Editing an antibody Fv against an S4 domain protein

The target was an S4 domain protein from Eubacteriales, possibly a single domain of it: MKEVKRVFIDTDFIKLDNLLKLGGIVQTGGQAKVMIQNGEVTLNGYTCEMRNKKIKNGDKVETPNHIIEVYYK

The starting Fv, numbered sequentially along each chain, was: VH: EVQLVESGGGLVQPGGSLRLSCSASGFTFSKHAMHWVRQVPGKGLVWISFTSNLGSNTAYADSVRGRFIISRDNAKNTLYLEMNNLRGEDTAVYYCARKVHGLDDWGQGTLVTVSS VL: DIQLTQSPDSLAVSLGERATINCKSSQSDEDTDDGDKPFNWYQQRPGQPPRLLIHWVSNRASGVPDRFSGSGFGTDFTLTITSLQAEDVAIYYCQQGYKSIRTFGQGTKLEIK

Modelled complex:
């Protein structure tokens, strides 16, 4: 059972690697890069290997142990 | 030195099953996603499937979804492809490949022939 | 449904000359930076497995000579080989890795004129 984290943004988007840091999934951009490029991250059910992918309001990002739901403030 | 060695190919009848293996050495296997790609002799490359480095995420080409199962055993440094309900169109050389930036390392391939 | 169409299907180029291979994607992902696209090029010499040449649009893989370069904008991607050499005779494939699937182009056969 994965822990759900809700992340609130006040911009149009957040880049995927920054989202993983902001949500506390990883501590560094390098850790985010490794997780993303190894295919461990999905965006709305599809594998995403693009660390600079723009994540927007309503997007759902899944990692091995967490689900991140992104919302506008 | 990275090495990937496929095995388990051969002749099989339509409707049959076959399991391919890919033995990996020269790198930390559990830190890399792995892929299967096939090529009908004389034709182009066709991506089949991948598994993430821990096996927690997989994906398949539509042509094999429901018939092929990718898996890995990180303790044995081995990638697998279980192929069920084989058809003539599955006849190809099957390559395993390691993901680093793209598909950076490839094996020599193993031939699967599906024929009556 | 992402399709990659290469052009030309084959070409013959004199030694020392420039070869250009184009690849067009049926879709573009506008939600990322231009240089952050999982778009790659592979070389396959006769009787050999494929070899990665270019990854992420324009980055040469290790051991690839600098006469190989890649570029791309929108849905249009290009592999350029300058100063063509005899060992460059091969089939070249583009590849994209958007979402959960990978797609290869149909291949372009390069020969010496």
């Amino acid at each position: 059972m994965k822990e759900v984290k809700r992340v609130f943004i006040d911009t149009d988007f957040i880049k995927l690697d920054n989202l993983l840091k902001l949500g506390g999934i990883v501590q560094t951009g390098g850790q985010a890069k490794v997780m993303i490029q190894n295919g461990e991250v999905t965006l709305n059910g599809y594998t995403c290997e693009m660390r600079n992918k723009k994540i927007k309001n309503g997007d759902k990002v899944e990692t091995p142990n967490h689900i991140i739901e992104v919302y506008y403030k | 030195e990275v090495q990937l060695v496929e095995s388990g190919g051969g002749l099989v009848q339509p409707g049959g099953s076959l399991r391919l293996s890919c033995s990996a050495s020269g790198f930390t296997f559990s830190k890399h996603a792995m892929h299967w790609v096939r090529q009908v002799p004389g034709k182009g490359l066709v991506w089949i499937s991948f598994t993430s480095n821990l096996g927690s995420n997989t994906a398949y080409a539509d042509s094999v979804r429901g018939r092929f199962i990718i898996s890995r055993d990180n303790a044995k440094n081995t990638l697998y492809l279980e192929m069920n309900n084989l058809r003539g169109e599955d006849t190809a050389v099957y390559y395993c490949a390691r993901k680093v930036h793209g598909l950076d390392d490839w094996g020599q391939g193993t031939l699967v022939t599906v024929s009556s | 449904d992402i399709q990659l169409t290469q052009s030309p299907d084959s070409l013959a180029v004199s030694l020392g000359e420039r070869a250009t291979i184009n690849c067009k994607s049926s879709q573009s992902d506008e939600d990322t930076d231009d240089g952050d696209k999982p778009f790659n090029w592979y070389q396959q010499r006769p009787g050999q497995p494929p070899r990665l040449l270019i990854h992420w649009v324009s980055n040469r893989a290790s051991g690839v000579p600098d006469r190989f370069s890649g570029s791309g904008f929108g849905t249009d991607f290009t592999l350029t080989i300058t100063s063509l050499q005899a060992e460059d005779v091969a089939i070249y494939y583009c590849q994209q890795g958007y979402k959960s699937i990978r797609t290869f182009g149909q291949g372009t056969k390069l020969e010496i004129k």

Every structure and binding outcome described here was computed rather than measured.

Round 1 combined heavy N57→Q / light K99→T. Heavy N57, in CDR-H2, hydrogen-bonded to target T47 and the backbone of target G39, while light K99, in CDR-L3, lay against target Y46. The pair underperformed the starting design in silico, so the start remained the current lead. The model could not place the variant reliably. A longer amide or a shorter lysine replacement may have disturbed the fit, but the two effects could not be separated.

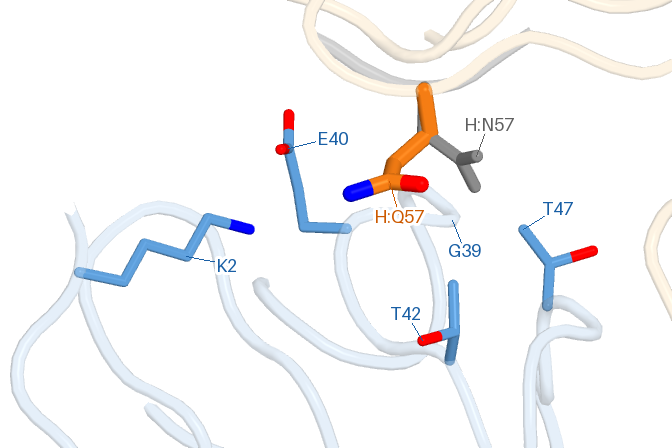
Heavy N57→Q near target G39, E40 and T47, with the old side chain in gray, the new one in orange and target residues in blue. In every panel, a dashed line is a polar contact in that particular model; the text goes by what most predictions agree on, which may be fewer bonds.

Round 2 tried heavy L54→A in CDR-H2, where the leucine's backbone donated a hydrogen bond to target E40. The variant was predicted to bind more tightly and became the current lead. Alanine made no lasting contact, and in distant CDR-L1 a hydrogen bond to target N52 passed from light D36 to light D33. The leucine side chain seemed dispensable, though the contacts did not explain the gain.

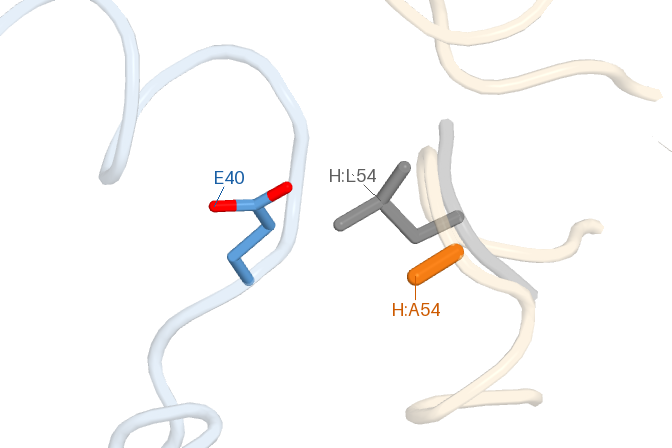
Heavy L54→A beside target E40.

In round 3, light T32→D changed a CDR-L1 threonine that rested on target M50 and hydrogen-bonded to the backbone of target N52 and K53. By the model, this design was less likely to bind than the current lead. Aspartate still touched M50 but made neither backbone bond. Light D31 gained a salt bridge with target K53 while losing its backbone pairing with target K54, and light D33 lost its bonds to target K15 and N52. Another charge in this acidic loop, next to a nonpolar methionine, probably unsettled it.

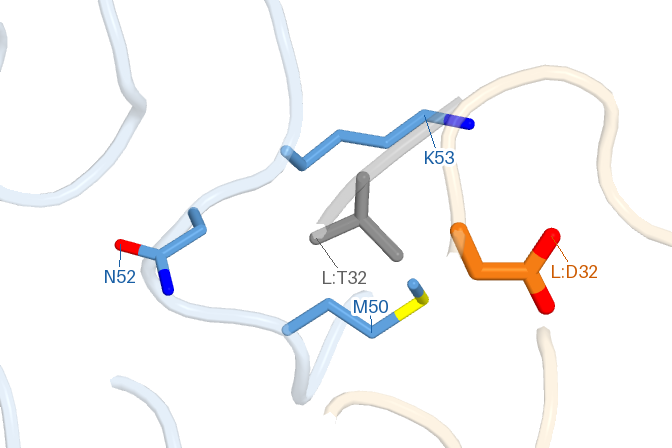
Light T32→D with target M50, N52 and K53.

Round 4 put light T32→M at the same spot, between target M50 and the N52–K53 backbone. Predicted binding weakened, and the edit was dropped. No dependable pose emerged. Methionine would be a natural partner for M50 chemically, so its length and flexibility were the likelier problem.

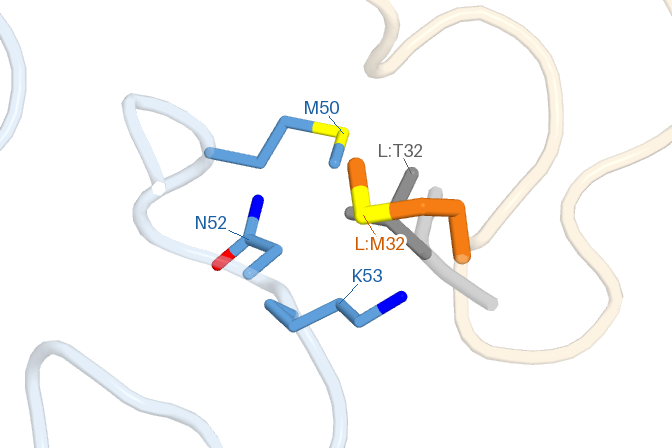
Light T32→M alongside target M50, N52 and K53.

Round 5 made heavy F50→T, removing a CDR-H2 ring that lay over target G39 and T47. It underperformed the current lead in silico. Threonine had no consistent contact with the target, and the bonds from heavy N57 to target T47 and from heavy K99 to target E49 disappeared. Glycine leaves its backbone open to a flat ring, and covering it may have steadied the neighboring polar contacts.

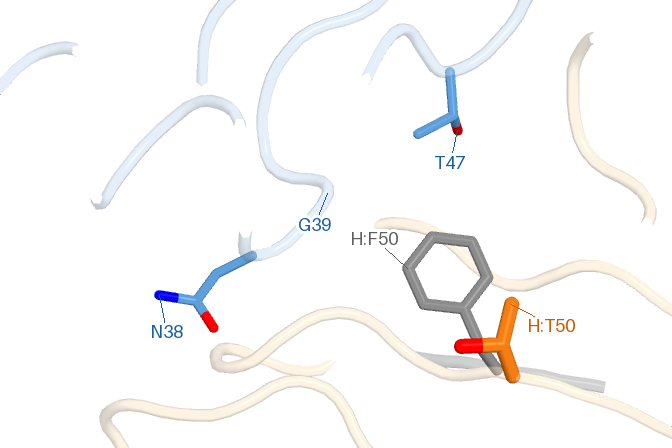
Heavy F50→T facing target N38, G39 and T47.

Round 6 tested heavy N53→L, at a CDR-H2 asparagine that leaned on target E40. The model rated this design more likely to bind, and it became the current lead. Leucine packed against both N38 and E40 of the target, and its backbone hydrogen-bonded to E40. It plausibly covered the carbon portions of these polar side chains better while leaving the carboxylate free to reach the loop backbone.

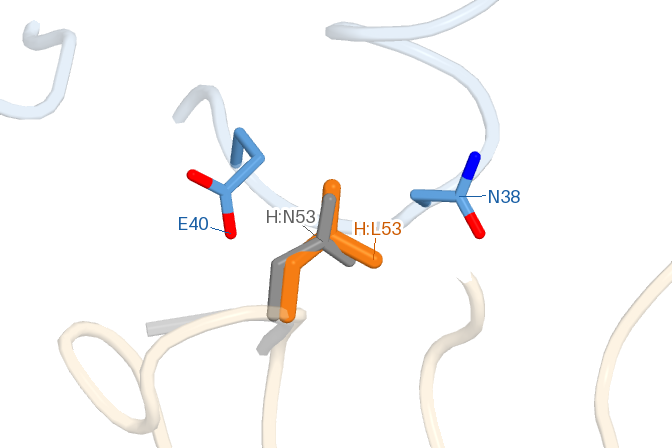
Heavy N53→L next to target N38 and E40.

In round 7, light T32→G removed a side chain whose contact in the current lead was with target M50. The variant was predicted to bind more weakly. Glycine held no stable contact, light D36 lost its bond to the backbone of target R51, and light W56 came away from target E49. Losing the packing and loosening the loop probably both contributed.

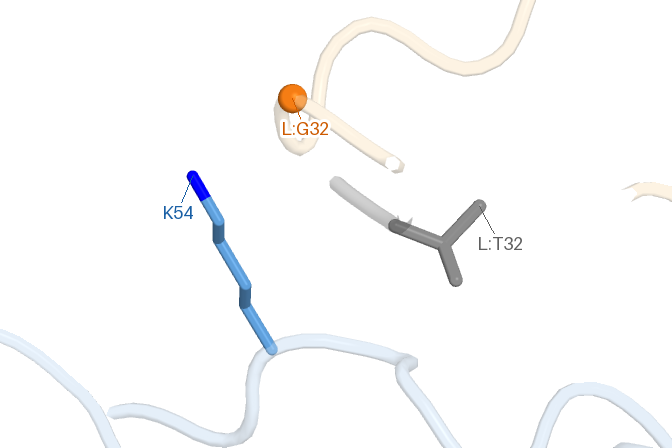
Light T32→G near target K54, with the old binder laid onto the new pose.

Round 8 paired heavy L53→F / heavy N57→F. The leucine sat against target N38 and E40, and the asparagine bonded to target T47 and the G39 backbone. The combination underperformed in silico and was set aside. Heavy F53 kept the leucine's contacts, whereas heavy F57 traded the hydrogen bonds for packing on target E40, T42, T63 and P64. Light Y98 also left target M50. The lost hydrogen bonds were a plausible cause, though neither edit was tested alone.

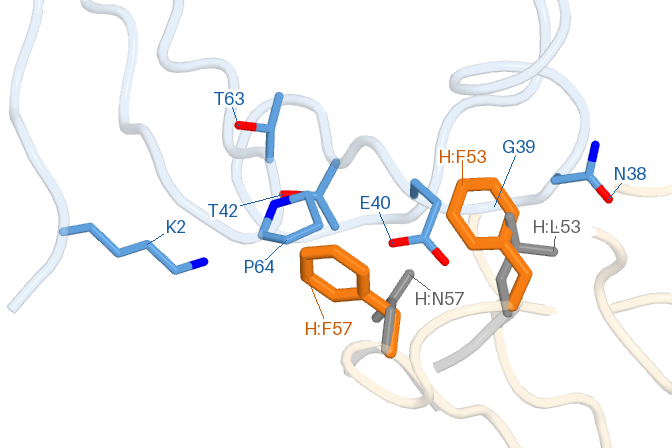
Heavy L53→F / heavy N57→F among target N38, G39, E40, T42, T63 and P64.

Round 9 introduced light D36→Y. This CDR-L1 aspartate nestled against target M50 and N52 and hydrogen-bonded to the backbone of target R51 and N52. The design was less likely to bind than the current lead, by the model. Tyrosine only grazed M50. Light D33 found a salt bridge with target K54, but heavy K99 and light W56 lost target E49, and light Y98 lost M50. The ring apparently could not replace a compact carboxylate accepting bonds from backbone amides.

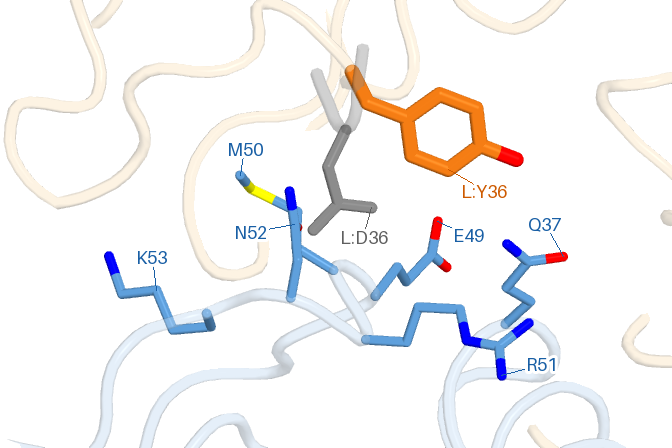
Light D36→Y by target E49, M50, R51 and N52.

Round 10 combined heavy L53→Q / light T32→F, replacing the leucine on target N38 and E40 and the threonine on target M50. Predicted binding was far weaker, and the model settled on no trustworthy arrangement. A bulky residue at light 32 echoed the trouble with methionine, but the polar replacement at heavy 53 could also have been responsible.

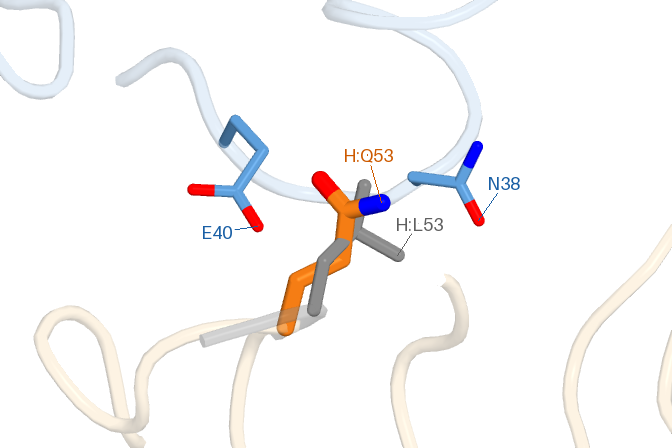
Heavy L53→Q beside target N38 and E40.

Round 11 tried heavy A33→L in CDR-H1. The alanine touched target N38, a helix residue, and hydrogen-bonded to it through its own backbone. This variant underperformed the current lead by a wide margin in silico. Its pose was too uncertain to read for contacts. A backbone bond requires a close approach, which probably left room for a methyl group but not a leucine.

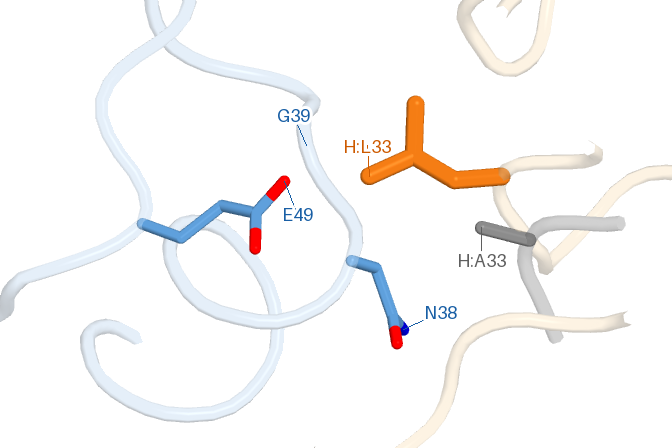
Heavy A33→L with target N38, G39 and E49.

In round 12, light D36→N neutralized the aspartate that lay against target M50 and N52 and bonded to the R51–N52 backbone. The model judged it much less likely to bind. Asparagine merely brushed M50 and N52, and new contacts from light T32 and D34 to target N52 did not compensate. Since the two side chains are nearly the same size, this and the tyrosine result suggested that the charged carboxylate itself mattered.

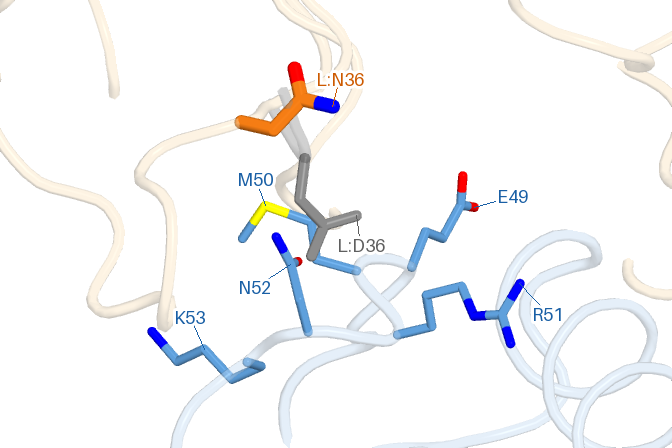
Light D36→N near target M50, R51, N52 and K53.

Round 13 made heavy K99→Q in CDR-H3, where lysine formed a salt bridge with target E49 and a hydrogen bond to the backbone of target Q37. Predicted binding was about the same, and the current lead was kept. Glutamine hydrogen-bonded to both partners. Light D36 picked up target R51, while heavy A33 lost target N38 and light Y98 lost target M50. A long hydrogen-bond donor seemed sufficient here, with or without a charge.

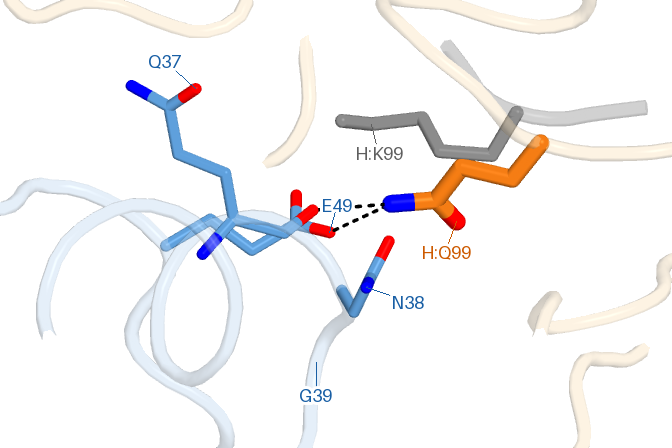
Heavy K99→Q with target Q37, N38 and E49.

Round 14 tested heavy H32→W, at a CDR-H1 histidine that only skimmed target N38. The variant was predicted to bind more weakly than the current lead. Tryptophan found no regular partner, and neighboring heavy A33 lost its hold on N38. The larger ring may have shifted the loop, although the same loss at A33 had been tolerated in round 13 and so was not a full explanation.

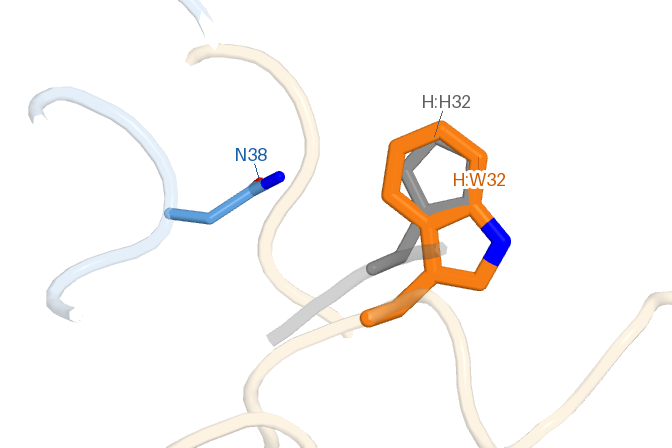
Heavy H32→W close to target N38.

Round 15 tried light T32→V, swapping the hydroxyl for a methyl group on the residue touching target M50. It outperformed the current lead in silico and replaced it. Valine stayed on M50, and light P38 reached target E49. Light D36 gained a hydrogen bond to target N52 while giving up M50 and the R51 backbone, and light D33 lost its salt bridge with target K15. Unlike the other residues tried here, valine kept threonine's compact branched shape, and its nonpolar surface probably suited the methionine better.

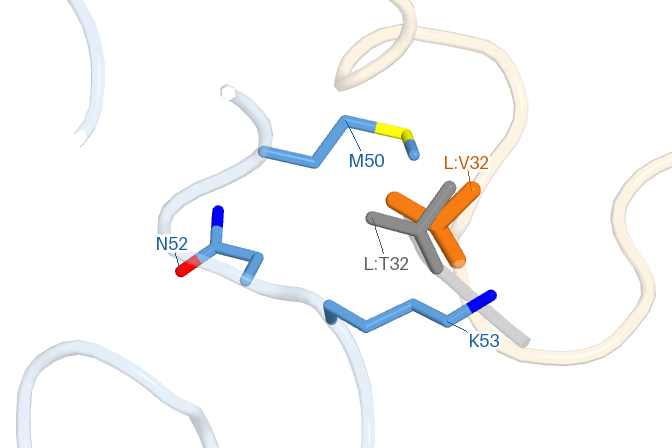
Light T32→V with target M50, N52 and K53.

Round 16 joined heavy S52→N / light R102→Y. The CDR-H2 serine hydrogen-bonded to target E40, and the CDR-L3 arginine formed a salt bridge with target E49. Together the edits were predicted to bind more tightly, and both entered the current lead. Heavy N52 and light Y102 each hydrogen-bonded to the same glutamate as before and also packed against it. Light S100 gained a backbone pairing with target T47, while light P38 left E49. Adding packing to a polar bond may have helped at either site, but neither edit could be credited alone.

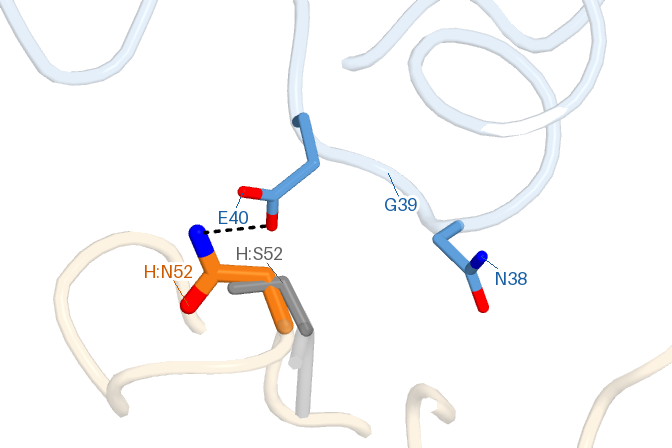
Heavy S52→N near target N38, G39 and E40.

Round 17 made heavy F50→W, enlarging the ring that covered target G39. By the model, the design was far less likely to bind, and the edit was discarded. Tryptophan touched target G39 and T47, and light P38 returned to target E49, but the backbone pairing of light S100 with T47 was lost. That change hardly explained so large a drop. With threonine also unfavorable, the site seemed sized for phenylalanine.

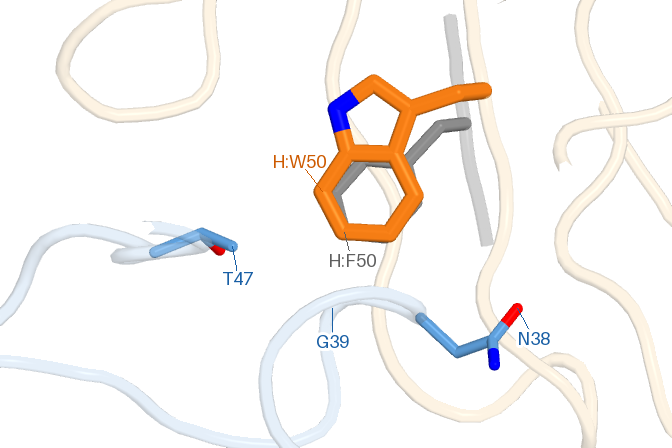
Heavy F50→W facing target N38, G39 and T47.

The best design came from round 16 and carried heavy S52→N / heavy N53→L / heavy L54→A / light T32→V / light R102→Y. It had a confidently modelled interface and far outperformed the start in silico. Its sequence was: VH: EVQLVESGGGLVQPGGSLRLSCSASGFTFSKHAMHWVRQVPGKGLVWISFTNLAGSNTAYADSVRGRFIISRDNAKNTLYLEMNNLRGEDTAVYYCARKVHGLDDWGQGTLVTVSS VL: DIQLTQSPDSLAVSLGERATINCKSSQSDEDVDDGDKPFNWYQQRPGQPPRLLIHWVSNRASGVPDRFSGSGFGTDFTLTITSLQAEDVAIYYCQQGYKSIYTFGQGTKLEIK

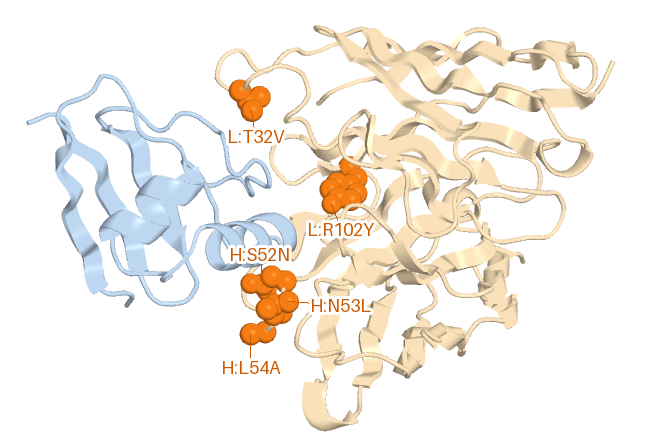
The whole final complex, with the target in pale blue, the binder in pale orange and side chains that differ from the start as orange spheres.

Around target Q37 to E40, the predictions favored a close fit from the heavy chain: a small alanine at heavy 33 against N38, phenylalanine at heavy 50 over G39, leucine at heavy 53 across N38 and E40, and alanine at heavy 54. Asparagines at heavy 52 and 57 bonded to target E40 and to G39 and T47, respectively, though neither position was varied alone. Target E49 accepted neutral hydrogen-bond donors, with lysine or glutamine serving at heavy 99 and tyrosine at light 102, while light S100 held target T47.

Along target M50 to K56, the predictions favored a small branched residue at light 32, preferably valine, and an aspartate at light 36 against N52. Light P38 and W56 also covered M50, and the unedited light D29 and D31 paired with target K53 and K56. The changes to avoid, by the model, were extra bulk at heavy 32 or 33, a much smaller or larger residue at heavy 50, an acidic or long side chain or glycine at light 32, and loss of the carboxylate at light 36.